The target is small ribosomal subunit protein bS20 from Mesomycoplasma hyopneumoniae.

Target sequence: MANIKSKIKSITKMQKARARNNAIKSRVKTAIKKAKIAISTDASNKSDLIAKAHSEISKAKSKGVFHKNKANRKISRLNLFANTYTTPAQ

Starting antibody Fv, numbered sequentially along each chain: VH: QVQLVQSGAEVKKPGASVKVSCKASGYTFTDYLINWVRQATGQGLEWMGWINTDNGVTGYAQKFQGRVTMTRNTSISTAYMELSSLRSEDTAVYYCARPLTLDPDDNFGYWGQGTTVTVSS VL: QSVLTQPPSVSAAPGQKVTISCSGSSSNIGEDDVSWYQQLPGTAPKLLIYDDNKRPSGIPDRFSGSKSGTSATLGITGLQTGDEADYYCGTVDMSVRLSVVFGGGTKLTVL

In silico complex, binder last:
């Protein structure tokens, strides 16, 4: 059985890994939000923000934060949003 | 150093129009959206719409579609909101607001001081 | 009716902690980040929290935000009489067109 010091080190390692994964998820979420707002408002940097969102999703996939199916779905949904560009208000 | 300075209070009759200005300073005006938000006395915040200050593209909340026009003059770093066919329910403080960050965003980090519009018969 | 639901009021004594809830839906809070605003009497709103849990420069760490599912929470610890204000949650809904939605507001009284 692991001693008390070994259990404390294991808990700390899990807490650090969870914090890193949450930070990665947060960056992906923010990048997707900013890309969607840029698309919706016809911002001059919308292509850059779309590319940034694709990059953050791909990074999260490569680090094991997302399974490839989840990452592909997030990319596909963002691309669909961009292609169906919301109609300007009448 | 970022500032949004709005035009002064207005008193209007029902059926008239009002145009509120929002002069920006301390940053590059065309780099950020301008949003308009209003607040009736004792009520909550109500988003009215946004303008892309670079190209003039706008989006309006459905409630105000057809009555609101948002414009800007980039040479004097000023955004405008015009509300027509005023009713007593339009009595409110009107705010302009800018996102906190350079990228397009919905977090309003900077607000004007507000412009009181009173609609009374 | 507000798209986002907040309690109309909360109160606590100086030094205590309060939480303010904000309930939305899958099309707003569930998909997008929550911001929180403080409005002191007679003033414009001030951004307290953005991107669910981040503080702008100058906002003390006794203000915190969190989100779970379609609900968000503003936490305020070490309450001061100067915290007496109205608090609003806000987010975006892009299900049809981009729109910004706010909660109805919560009046915090410090007793």
């Amino acid at each position: 059985m692991a001693n008390i010091k070994s259990k404390i080190k294991s808990i700390t390692k899990m807490q650090k890994a969870r914090a890193r994964n949450n930070a990665i998820k947060s960056r992906v979420k923010t990048a997707i939000k900013k890309a969607k707002i840029a698309i919706s408002t016809d911002a001059s940097n919308k292509s850059d923000l779309i590319a940034k969102a694709h990059s953050e999703i791909s990074k999260a996939k490569s680090k094991g934060v997302f399974h490839k199916n989840k990452a592909n779905r997030k990319i596909s949904r963002l691309n669909l949003f961009a292609n169906t560009y919301t109609t300007p208000a009448q | 150093q970022v500032q949004l300075v709005q035009s002064g209070a207005e008193v209007k009759k029902p059926g008239a129009s009002v145009k509120v200005s929002c002069k920006a300073s301390g940053y590059t005006f065309t780099d950020y959206l301008i949003n308009w938000v209003r607040q009736a006395t004792g009520q909550g915040l109500e988003w009215m719409g946004w303008i892309n200050t670079d190209n003039g593209v706008t989006g309006y909340a459905q409630k105000f579609q057809g009555r609101v026009t948002m414009t800007r003059n980039t040479s004097i770093s000023t955004a405008y909101m015009e509300l027509s066919s005023l009713r007593s329910e339009d009595t409110a403080v009107y705010y302009c607001a800018r996102p906190l960050t350079l990228d397009p965003d919905d977090n309003f980090g900077y607000w004007g001081q507000g412009t009181t519009v009173t609609v009374s018969s | 009716q507000s798209v986002l639901t907040q309690p109309p009021s909360v109160s606590a004594a100086p030094g205590q902690k309060v939480t303010i809830s904000c309930s939305g839906s899958s099309s707003n809070i569930g998909e997008d980040d929550v911001s929180w605003y403080q409005q002191l009497p007679g003033t414009a709103p001030k951004l307290l929290i953005y991107d669910d849990n981040k503080r702008p420069s100058g906002i003390p760490d006794r203000f915190s935000g969190s989100k779970s599912g379609t609900s968000a929470t503003l936490g305020i610890t070490g309450l001061q009489t100067g915290d007496e204000a109205d608090y609003y949650c806000g987010t975006v809904d892009m299900s049809v067109r981009l729109s910004v939605v706010f909660g109805g507001g919560t009046k915090l009284t410090v007793l």

Every structure and binding outcome here is computed, not measured.

## Variant 1

We begin with VH Val57→Ser + VH Pro104→Gly, which is expected to reduce affinity sharply. In the starting design, VH Pro104 in CDR-H3 rests against the target's helical residues Ile37, Ala38 and Leu49, while VH Val57 in CDR-H2 only grazes the target. The variant has no reliable pose, so we can only suspect that glycine gives up useful nonpolar packing. The starting design remains the current lead.

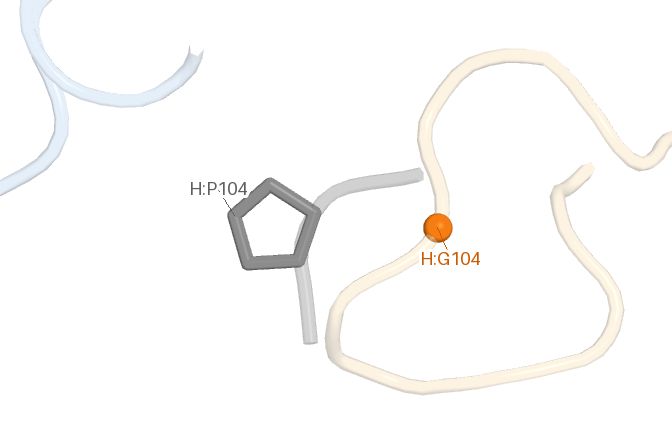
VH Pro104→Gly, with the old binder overlaid on the new pose: old side chain gray, new one orange, and no target residue (otherwise blue) near enough to draw. Here and below, any dashes link polar atoms that lie close in one sampled model; the discussion ignores those that don't recur across predictions.

## Variant 2

VH Asn55→Ser + VL Glu31→Asp is expected to reduce affinity. VH Asn55 hydrogen-bonds to both the side chain and backbone of target Asp42, which the shorter serine hardly reaches. Nearby VH Asn52 also loses its bond to that backbone. In CDR-L1, VL Asp31 gives up only glancing contacts, so the broken hydrogen bonds seem the likelier cause.

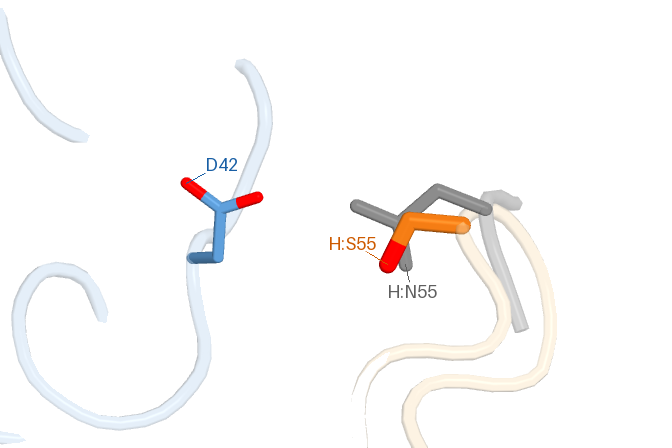
VH Asn55→Ser beside target Asp42.

## Variant 3

With VH Asn52→Asp + VH Pro104→Leu, we expect a large reduction in affinity. The original residues supply hydrogen bonds to the backbone of target Thr41 and Asp42, and packing against the helices. No dependable pose shows what replaces these. Aspartate might repel target Asp42, and leucine might reshape CDR-H3.

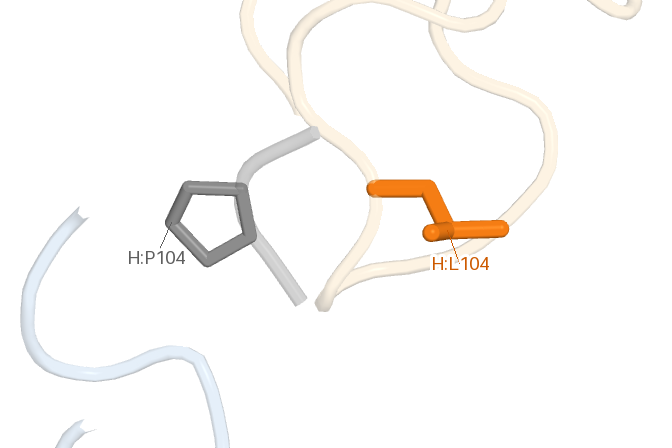
VH Pro104→Leu, with the old binder overlaid on the new pose and no target residue within drawing range.

## Variant 4

Next comes VH Pro104→Gly + VL Met94→Ile, expected to reduce affinity greatly. VL Met94 in CDR-L3 normally lies against target Lys36 and Phe81, so two packing sites change together. The complex cannot be modelled with confidence, and we cannot divide the cost between them.

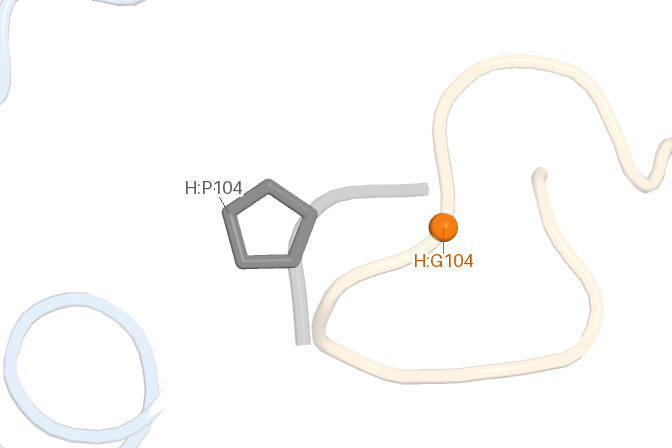
VH Pro104→Gly, with the old binder superimposed on the new pose and no target residue close enough to show.

## Variant 5

VL Asp33→Glu + VL Arg97→Tyr is expected to leave affinity about the same. The longer glutamate keeps the salt bridge to target Lys33 and adds hydrogen bonds to target Thr30. Tyrosine leans on target Pro88, where arginine bonded to the backbone. Meanwhile, VH Asp103 loses its salt bridge to target Lys34, so gains and losses may cancel. We keep neither mutation.

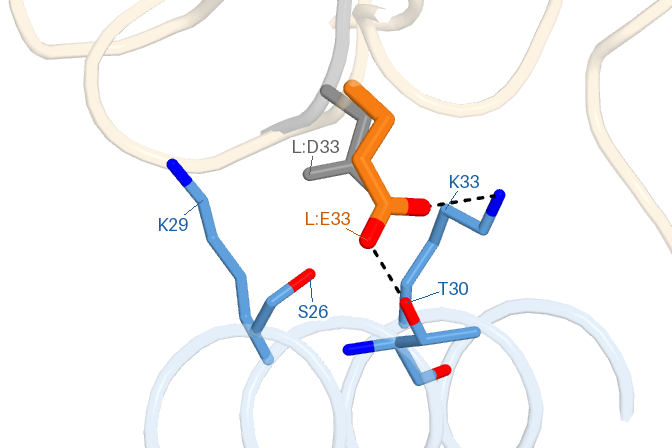
VL Asp33→Glu with target Ser26, Lys29, Thr30 and Lys33.

## Variant 6

For VH Asp54→Ala + VH Pro104→Val, the expectation is much reduced affinity. VH Asp54 only brushes target Ser44, and again there is no trustworthy new pose. Glycine, leucine and valine at VH 104 all accompany large losses. None is tested alone, but the pattern suggests that proline's rigid ring offers something hydrophobicity cannot replace.

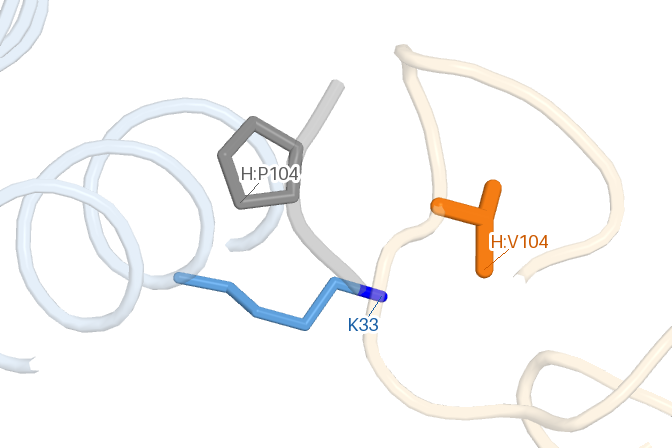
VH Pro104→Val near target Lys33, with the old binder overlaid on the new pose.

## Variant 7

VL Asp32→Trp is expected to enhance affinity greatly. The aspartate in CDR-L1 scarcely meets target Lys29 and Lys33, whereas tryptophan lies across target Lys33, Lys36 and Ile37. Why would an aromatic ring suit a positively charged helix? Lysine carries its charge at the end of a long hydrocarbon stem, and those stems plausibly join the isoleucine to form a nonpolar shelf.

Other contacts shift too: VH Thr58 gains hydrogen bonds to target Gln90, and VH Asp103 loses its salt bridge. Still, only one mutation is involved, so it earns the credit. This becomes the current lead.

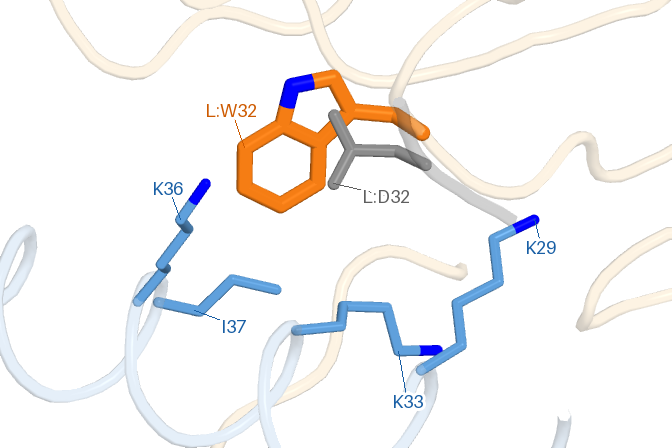
VL Asp32→Trp with target Lys29, Lys33, Lys36 and Ile37.

## Variant 8

Adding VH Val57→Lys + VH Leu102→Asn leaves expected affinity essentially unchanged. Lysine trades valine's contact with target Gln90 for packing against target Asp42 and Thr87, plus a salt bridge to that aspartate. VH 102 stays peripheral. The loss of the VH Thr58 hydrogen bonds may offset the new charge pair, and the current lead stands.

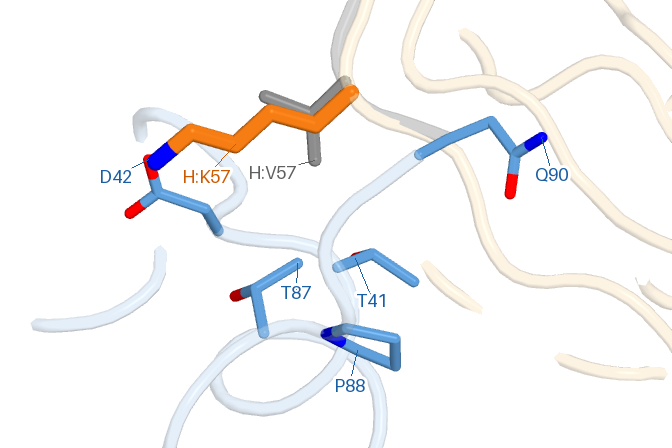
VH Val57→Lys with target Asp42, Thr87, Gln90 and their neighbors.

## Variant 9

VH Val57→Thr + VH Asp105→Asn is expected to reduce affinity. Threonine settles against target Asp42 and Thr87. The neutral asparagine loses the salt bridge to target Lys33, and neighboring VH Pro104 no longer packs against target Ile37. Either loss could matter, as could the changed bonding of VH Thr58. We set this variant aside.

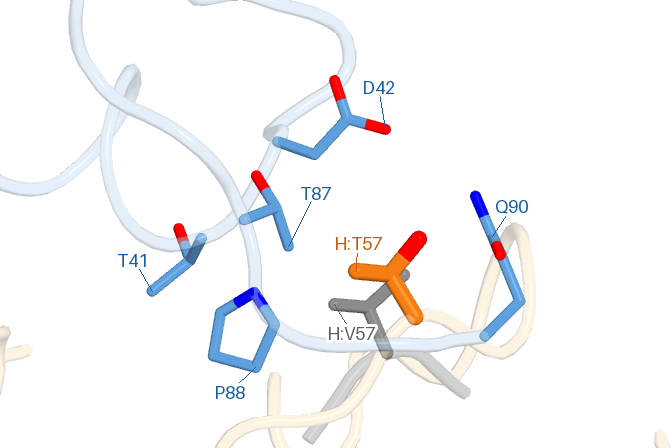
VH Val57→Thr among target Thr41, Asp42, Thr87, Pro88 and Gln90.

## Variant 10

From VH Trp50→Asn + VH Gly59→Trp, we expect a steep reduction in affinity. In the current lead, VH Trp50 rests on target Thr41 and VH Gly59 just skims target Pro88. Removing one large ring and inserting another could distort CDR-H2, but the new pose is too uncertain to tell.

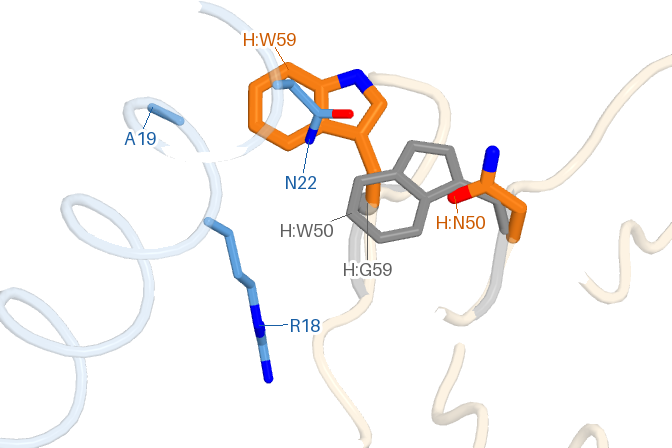
VH Trp50→Asn + VH Gly59→Trp near target Arg18, Ala19 and Asn22, with the old binder overlaid on the new pose.

## Variant 11

VH Leu102→Asn + VH Asp106→Met is expected to enhance affinity slightly. In CDR-H3, VH Asp106 packs against target Lys33 and Ile37 and pairs with the lysine's charge, while methionine merely brushes target Thr41. VH 102 moves its faint contact from target Lys34 to Asn45.

VH Asp103 regains its salt bridge to target Lys34, and VL Met94 its packing with target Lys36. Yet VH Asp105 and VL Asp51 lose their bridges to target Lys33, so the contacts do not clearly explain the gain. Both mutations join the current lead.

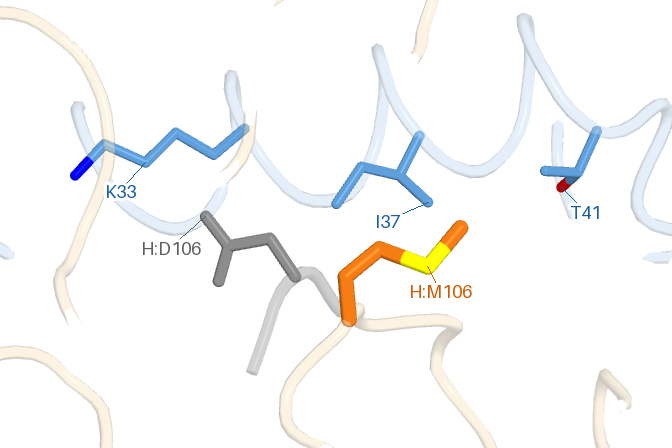
VH Asp106→Met with target Lys33, Ile37 and Thr41.

## Variant 12

With VH Trp50→Thr + VL Arg97→Leu, expected affinity hardly moves. Threonine gives up tryptophan's packing against target Ser40 and Thr41, while leucine preserves arginine's against target Tyr85 and Pro88. New contacts, including VH Tyr60 with target Gln90, may compensate. VH Trp50 thus seems replaceable in this setting, though we keep the current lead.

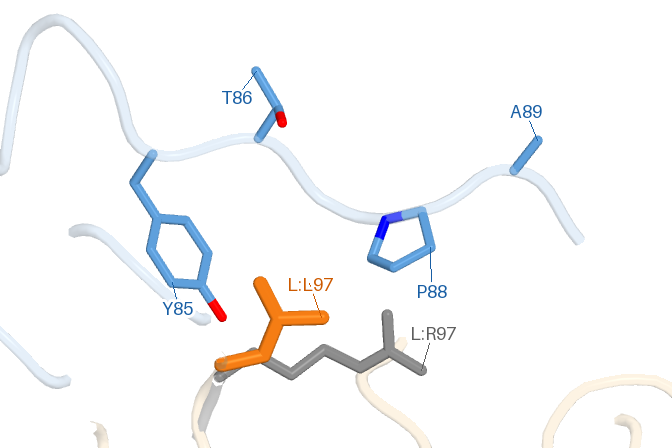
VL Arg97→Leu beside target Tyr85, Thr86, Pro88 and Ala89.

## Variant 13

VH Val57→Arg + VL Arg97→Met is expected to enhance affinity a little. Where valine only grazed target Asp42, arginine lies against it and forms a salt bridge. Methionine largely withdraws from target Tyr85 and Pro88, and the VH Asp103 backbone gains a hydrogen bond to target Asn45. The charge pair may help, but a similar one brought no net gain in variant 8. We carry both mutations forward.

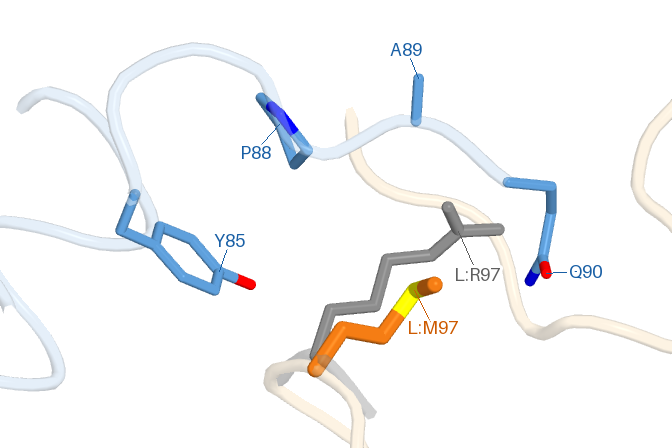
VL Arg97→Met with target Tyr85, Pro88, Ala89 and Gln90.

## Variant 14

VH Arg57→Lys + VL Ser99→Arg is expected to keep affinity roughly level. Lysine preserves the packing and salt bridge with target Asp42, suggesting that either positive side chain serves. Neither residue at VL 99 makes a lasting target contact. The current lead stays.

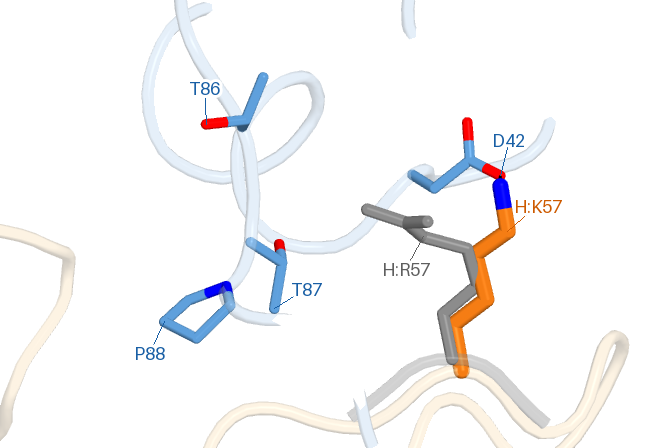
VH Arg57→Lys with target Asp42, Thr86, Thr87 and Pro88.

## What this target wants

The best design overall is variant 13, with far higher predicted affinity than the start and a confidently modelled interface. It carries VH Val57→Arg + VH Leu102→Asn + VH Asp106→Met + VL Asp32→Trp + VL Arg97→Met.

Its sequence: VH: QVQLVQSGAEVKKPGASVKVSCKASGYTFTDYLINWVRQATGQGLEWMGWINTDNGRTGYAQKFQGRVTMTRNTSISTAYMELSSLRSEDTAVYYCARPLTNDPDMNFGYWGQGTTVTVSS VL: QSVLTQPPSVSAAPGQKVTISCSGSSSNIGEWDVSWYQQLPGTAPKLLIYDDNKRPSGIPDRFSGSKSGTSATLGITGLQTGDEADYYCGTVDMSVMLSVVFGGGTKLTVL

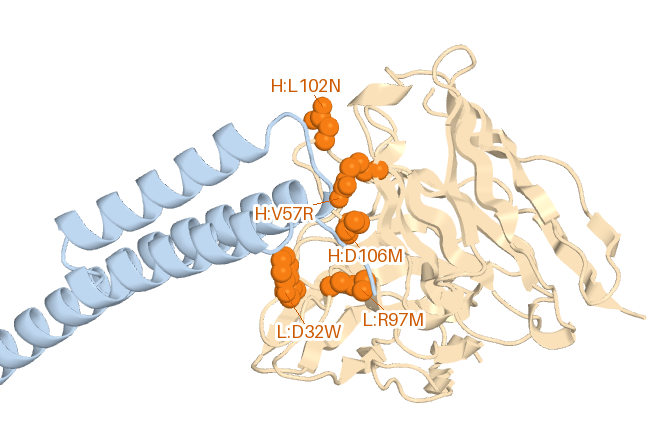
The whole final complex, with the target pale blue, the binder pale orange, and side chains that differ from the start as orange spheres.

Above all, the predictions favor nonpolar packing around target Ile37: a broad tryptophan ring at VL 32 and, apparently, a rigid proline at VH 104. Around target Asp42, they favor hydrogen-bonding asparagines at VH 52 and VH 55, with at most a small benefit from a positive side chain at VH 57. The acidic VH Asp103, VL Glu31 and VL Asp33 pair with the target's lysines, although more salt bridges do not reliably mean higher predicted affinity.

The predictions argue against replacing VH Pro104, shortening VH Asn55, neutralizing VH Asp105, or moving the bulk of VH Trp50 to VH 59. Each of these cautions rests on paired mutations, and the proline has the most consistent support.